# A nanobody interface on a VapC family toxin

A methionine, set in a short loop between a helix and a strand, offers a nonpolar foothold on the target, a VapC family toxin from a type II toxin-antitoxin system of Thermoproteota. All structures and effects on binding described here are computed, not measured.

Target sequence: MFTVVEYPPSLKYVPEVIYPTKRDYALAIKWQVMLRKRGSPLPAVDLLIAAIAFNRGMELVTLDKHFEAVKQVEPQLRIVNRV

Starting nanobody: QVQLVESGGGLVQAGGSLRLSCAVSGRIPSNYAVGWFRQAPGKEREFVATINWGTDYTLYADSVKGRFTISRDTAKNMVFLQMNSLKIEDTALYYCAVLRLGIYGGRVFLYPPDYWGQGTQVTVSS

Numbering is sequential along each chain and follows no antibody scheme. The nanobody's CDR3 runs past target Met58, along the strand containing Glu59 and Val61, and across the loop spanning Leu11 to Val14, while CDR2 lies beside target Arg56. Each design alters the current lead, the best nanobody up to that point.

## CDR3 across the target's loop and strand

The first design, Leu110→Tyr, brings a predicted gain and becomes the current lead. Leucine rests against target Lys12 and Val14, whereas tyrosine lies against Lys12 and forms a backbone hydrogen bond with it. The broad ring may steady the main chain in a position to make that bond.

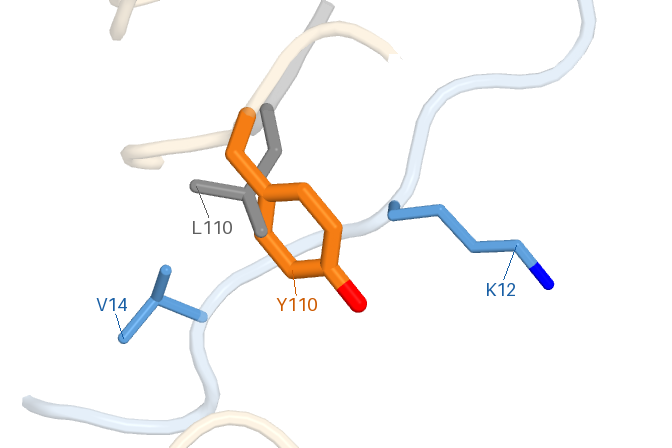
Leu110→Tyr beside target Lys12 and Val14, with the old side chain gray, the new one orange and target residues blue. Dashes in these pictures mark polar contacts in a single prediction; the description keeps to bonds found in a majority of the models.

Tyr104→Arg scores below the current lead. Arginine adds hydrogen bonds to target Tyr13 and the backbone of Val83, but gives up the ring's contact with Leu11. The polar additions apparently do not repay the lost nonpolar packing.

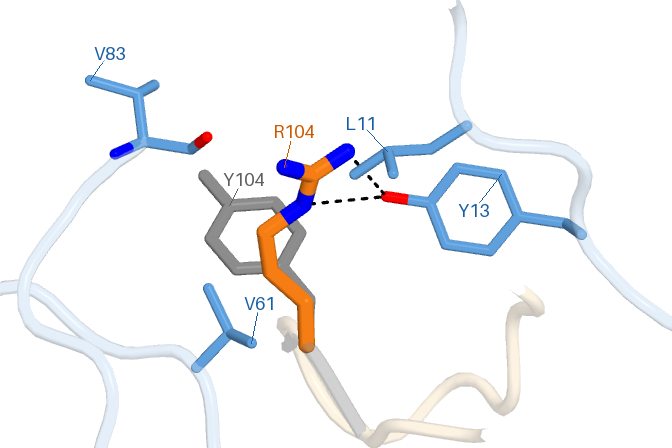
Tyr104→Arg with target Leu11, Tyr13, Val61 and Val83.

Ile103→Arg produces a large predicted loss. Isoleucine nestles among target Ile52, Ala53 and Met58 while its backbone pairs with Glu59 and Val61. With arginine the nanobody cannot be placed reliably, probably because this nonpolar patch cannot accommodate a long, charged side chain.

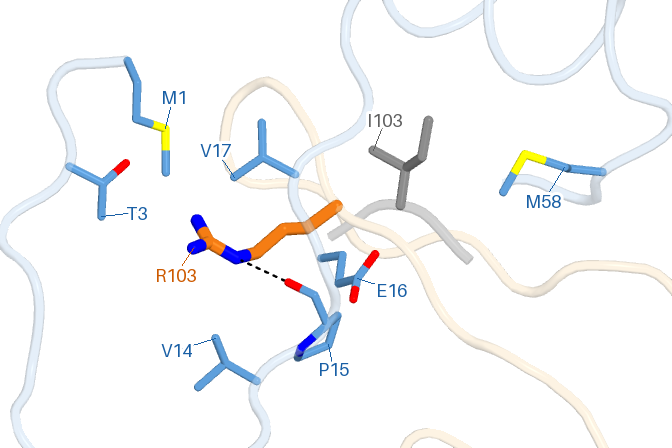
Ile103→Arg with target residues including Val14, Glu16 and Met58.

With Phe109→Leu, the modelled interface deteriorates. Leucine still meets target Leu11 and Tyr13 but no longer reaches Val61, although binder Tyr111 gains contact with Leu11. The smaller side chain may fill this space less well.

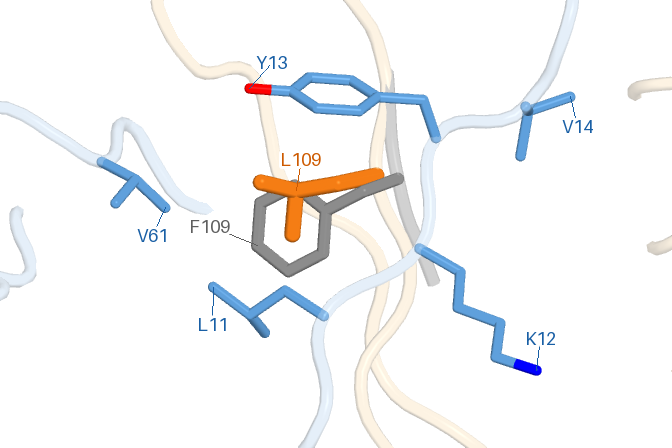
Phe109→Leu among target Leu11, Tyr13 and Val61.

Leu101→Asp is computed to be strongly unfavorable. Leucine covers target Met58 and pairs its backbone with Glu59, whereas the aspartate variant has no dependable placement. A carboxylate is plausibly a poor neighbor for both the nonpolar methionine and the acidic glutamate.

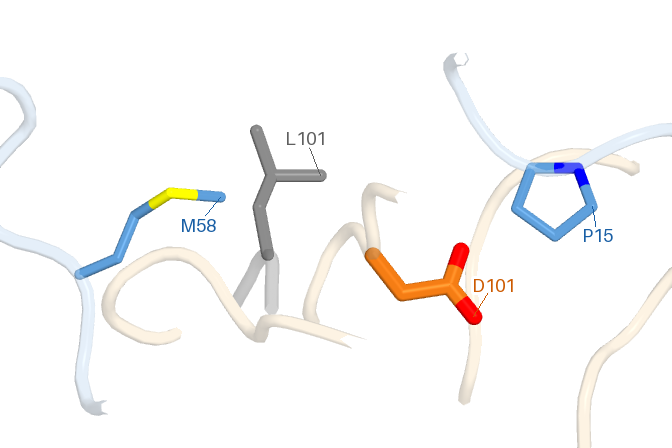
Leu101→Asp with target Pro15 and Met58.

## The CDR2 flank

Asn52→Glu is predicted to be harmful. Asparagine hydrogen-bonds to the backbone of target Arg56 and Gly57, which glutamate merely grazes, and binder Leu59 parts from target Val14. A likely reason is that a carboxylate, unlike an amide, cannot donate hydrogen bonds to backbone carbonyls.

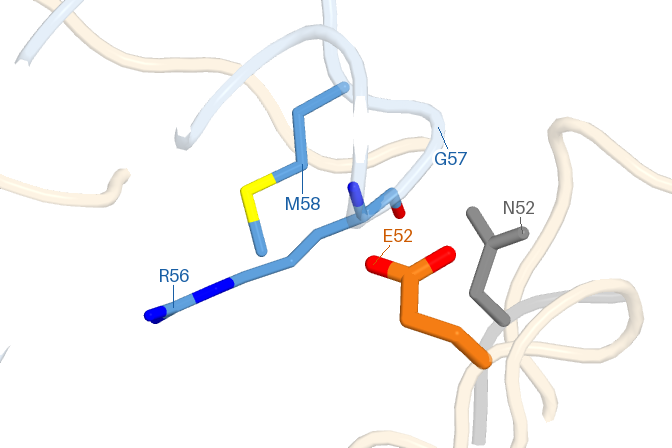
Asn52→Glu beside target Arg56, Gly57 and Met58.

Leu59→Lys scores far below the current lead. Lysine forms a salt bridge with target Glu16, but leucine's contact with Val14 disappears, as does the bond from binder Asn52 to target Gly57. The new charge pair seems worth less than the packing and hydrogen bonding it displaces.

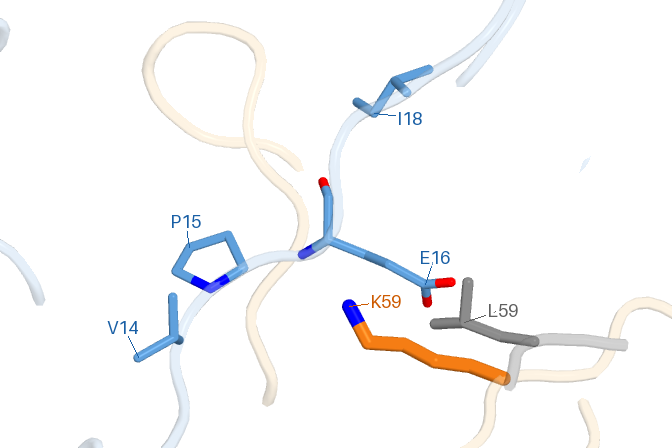
Leu59→Lys near target Val14, Pro15, Glu16 and Ile18.

## Aromatic residues beside target Lys12

Back in CDR3, Tyr110→Ser gives a predicted loss. Serine keeps neither the packing nor the backbone bond with target Lys12, and binder Leu59 loses target Val14. Together with the leucine result, this suggests that the backbone bond depends on support from a large side chain.

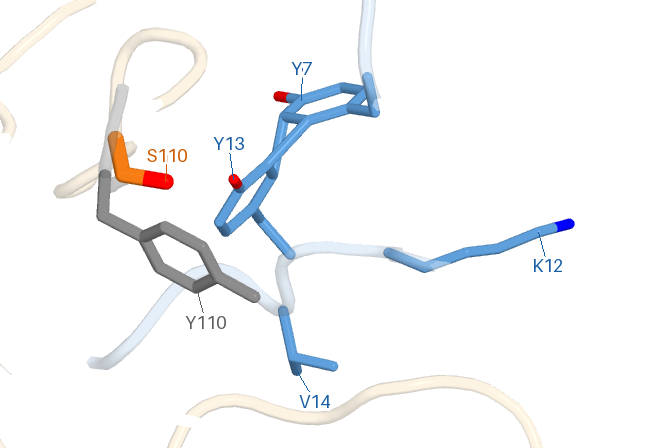
Tyr110→Ser with target Tyr7, Lys12, Tyr13 and Val14.

Phe109→Tyr is computed to be unfavorable. The ring retains target Leu11 and Tyr13 and picks up Tyr7 and Lys12, but leaves Val61. The added hydroxyl may suit this largely nonpolar spot poorly, leaving phenylalanine preferred over both replacements.

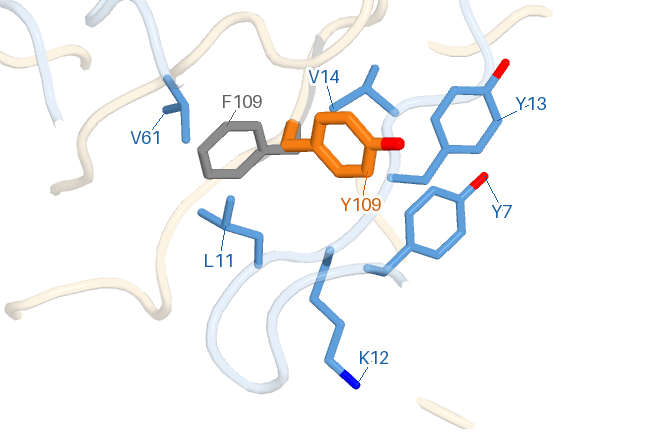
Phe109→Tyr among target Tyr7, Leu11, Lys12, Tyr13 and Val61.

## Around target Met58 and Glu59

Combining Tyr57→Arg in CDR2 with Gly105→Met in CDR3 causes a large predicted loss. Originally, tyrosine lies against target Arg56 and Met58 and glycine brushes Val61; afterwards, no trustworthy arrangement emerges. Repulsion from Arg56 or crowding by the new methionine could be responsible, but their effects cannot be separated.

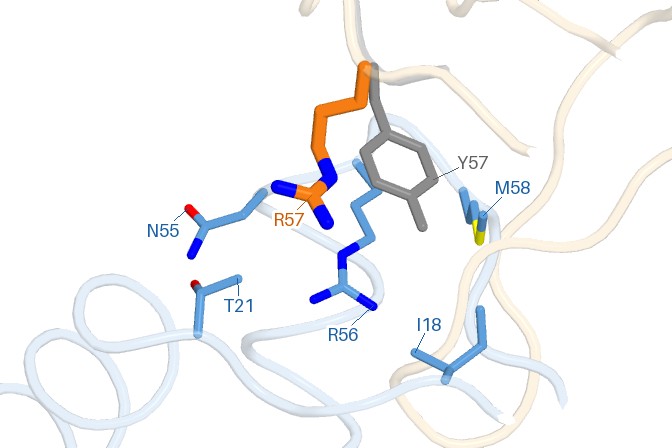
Tyr57→Arg, laid onto the earlier design's pose, near target Asn55, Arg56 and Met58.

When Tyr57→Ile is made alone, the modelled interface deteriorates. Isoleucine keeps target Arg56 but not Met58. Binder Thr55 also loses its packing against Arg56, and binder Leu59 trades target Val14 for Met58, suggesting that the ring helps seat CDR2.

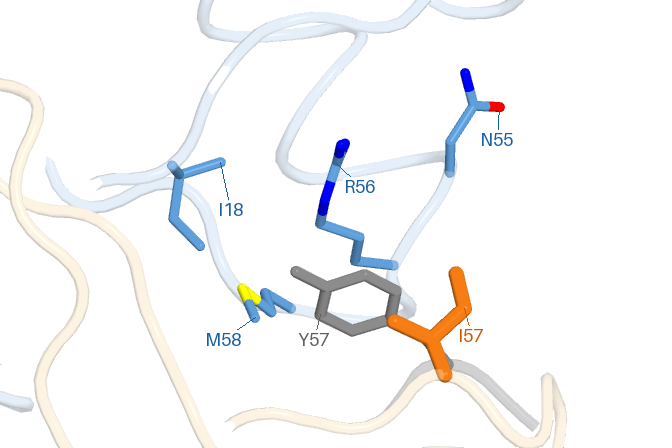
Tyr57→Ile with target Ile18, Asn55, Arg56 and Met58.

Leu101→Gln in CDR3 is predicted to be harmful. Glutamine preserves the contact with target Met58 and the backbone bond to Glu59, though binder Leu59 loses target Val14. As with aspartate, a polar group probably makes a poorer cover for methionine.

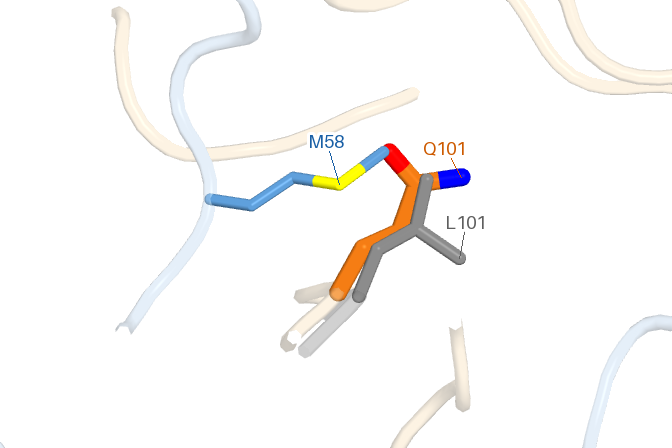
Leu101→Gln against target Met58.

The neighboring substitution Arg100→Tyr scores below the current lead. Tyrosine lies against target Glu59 and Arg78 and hydrogen-bonds to the latter, but arginine's salt bridge to Glu59 is gone. Charge complementarity appears more valuable here than added surface.

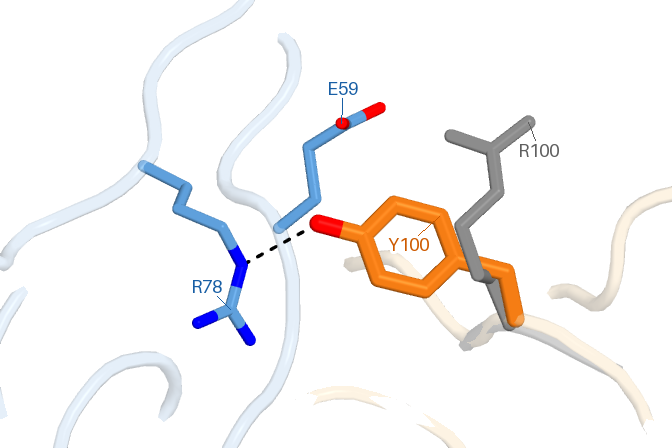
Arg100→Tyr beside target Glu59 and Arg78.

Gly105→Ser is predicted to be harmless, but offers no advantage and is not carried forward. Both residues only skim target Val61, consistent with room for a small side chain.

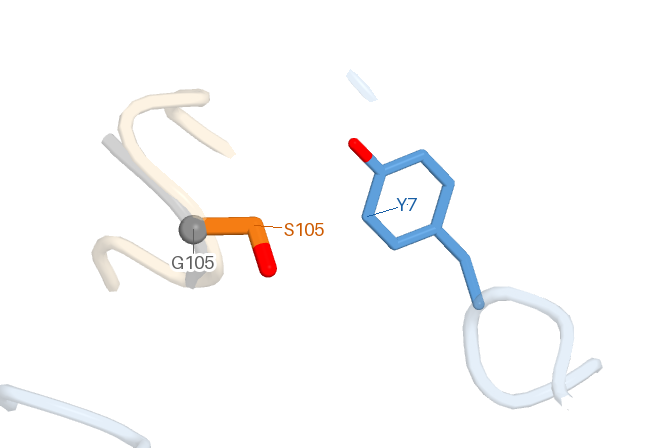
Gly105→Ser with target Tyr7.

Ile103→Leu scores above the current lead and replaces it. Leucine keeps the packing against target Ile52, Ala53 and Met58 and the backbone bonds to Glu59 and Val61, while binder Tyr57 loses Met58. These contacts do not explain the gain, though leucine's different branching may fit more comfortably.

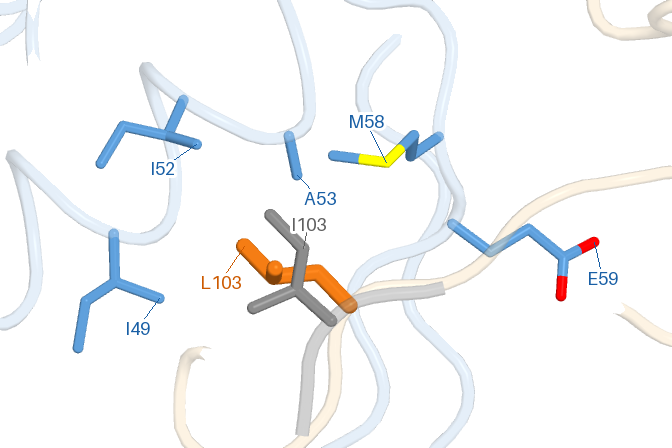
Ile103→Leu among target Ile49, Ile52, Ala53, Met58 and Glu59.

## CDR2 and CDR3 across the site

Asn52→Ser in CDR2 together with Tyr111→Arg in CDR3 is computed to be strongly unfavorable. Serine loses asparagine's bonds to target Arg56 and Gly57. Where tyrosine hydrogen-bonds to target Glu59, arginine instead forms a salt bridge with Glu16 and touches Met58. The nanobody shifts, and its Thr55 loses a bond to the target's Arg56 backbone. Neither substitution can be blamed alone.

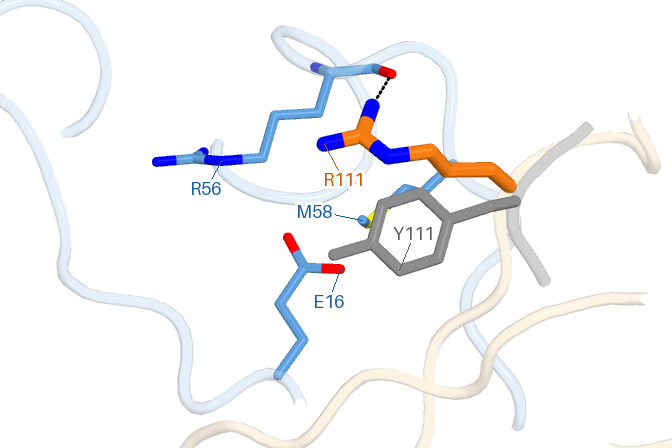
Tyr111→Arg, with the old binder laid onto the new pose, near target Glu16, Arg56 and Met58.

Tyr111→Asn scores about level with the current lead, which stays unchanged. Asparagine loses the ring's packing against target Glu59 but maintains a hydrogen bond to it, so that bond may matter more than bulk.

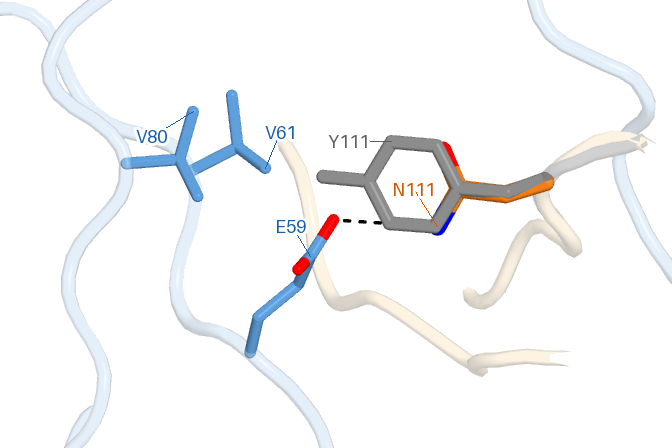
Tyr111→Asn with target Glu59, Val61 and Val80.

With Gly102→Ala and Val108→Ile in CDR3, the modelled interface improves, and both pass into the current lead. Isoleucine keeps valine's backbone bond to target Val14 and its packing against Val14, Ile18 and Met58, and also reaches Glu16. Alanine, like glycine, makes only glancing contact. Nearby, binder Arg100 and Tyr111 gain packing against target Glu59 and Leu11 respectively, binder Phe109 exchanges target Val61 for Lys12, and framework Phe47 loses target Val14. Slightly larger nonpolar groups may fill the interface better, but the credit belongs to the pair.

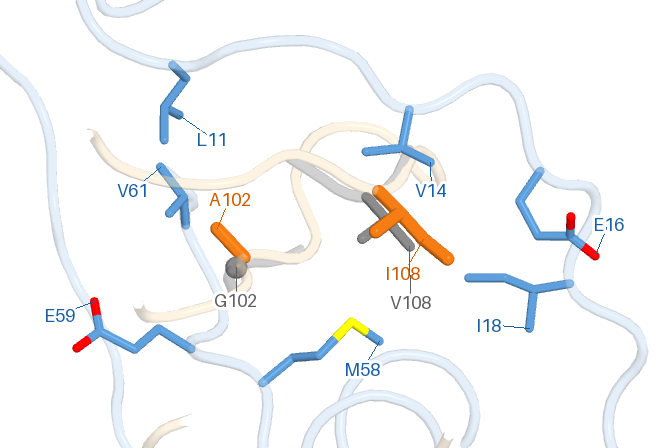
Val108→Ile and Gly102→Ala with target Leu11, Val14, Glu16, Ile18, Met58, Glu59 and Val61.

Pairing Tyr57→Gln with Arg100→Asn brings a large predicted loss. The design removes both the ring against target Arg56 and the charge that pairs with Glu59, and its position on the target becomes uncertain. Earlier single substitutions at these positions suggest that both could contribute.

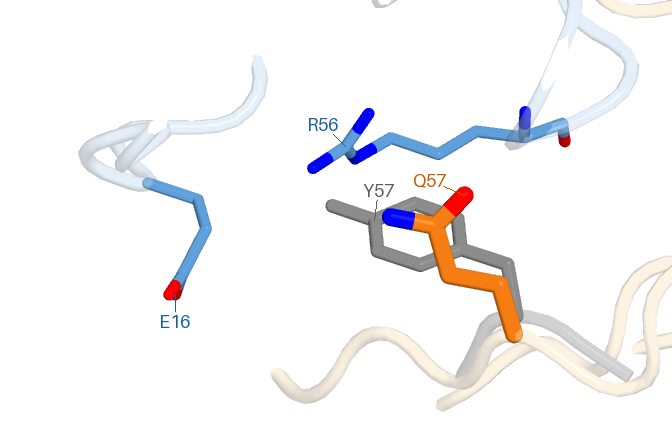
Tyr57→Gln, laid onto the earlier design's pose, with target Glu16 and Arg56.

## The interface as a whole

The best design carries Gly102→Ala, Ile103→Leu, Val108→Ile and Leu110→Tyr, all in CDR3. It scores far above the starting nanobody, and its interface is predicted with confidence.

Final sequence: QVQLVESGGGLVQAGGSLRLSCAVSGRIPSNYAVGWFRQAPGKEREFVATINWGTDYTLYADSVKGRFTISRDTAKNMVFLQMNSLKIEDTALYYCAVLRLALYGGRIFYYPPDYWGQGTQVTVSS

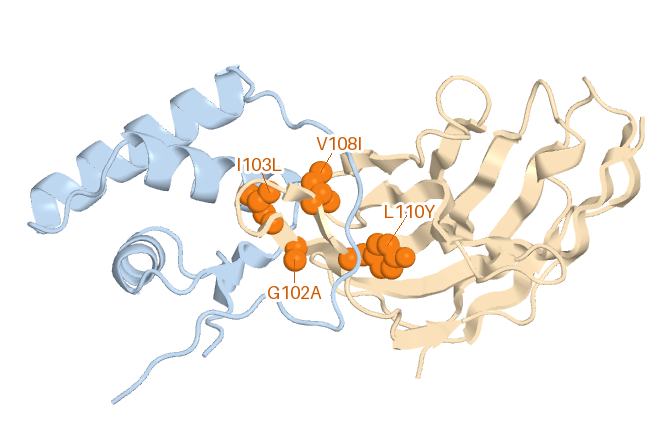
The final complex, with the target pale blue, the binder pale orange and side chains that differ from the start shown as orange spheres.

The predictions favor a CDR3 whose backbone pairs with target Glu59 and Val61 on one side and Lys12 and Val14 on the other. Around target Met58 they favor aliphatic binder side chains: leucine at 101 and 103, and isoleucine at 108 accompanied by alanine at 102. Along the target's loop they prefer aromatic ones, with tyrosine at 104 and 110 and phenylalanine at 109. Target Glu59 is best served by arginine at 100 and a hydrogen-bonding residue at 111, either tyrosine or asparagine. In CDR2, Asn52, Tyr57 and Leu59 are worth keeping, while CDR3 position 105 accepts glycine or serine.

The predictions weigh heavily against charge at the nonpolar binder positions 59, 101 and 103. They also disfavor glutamine at 101, glutamate at 52 and giving up the rings at 57, 104, 109 and 110. On this target, a new salt bridge or hydrogen bond is not expected to help when it costs established nonpolar packing.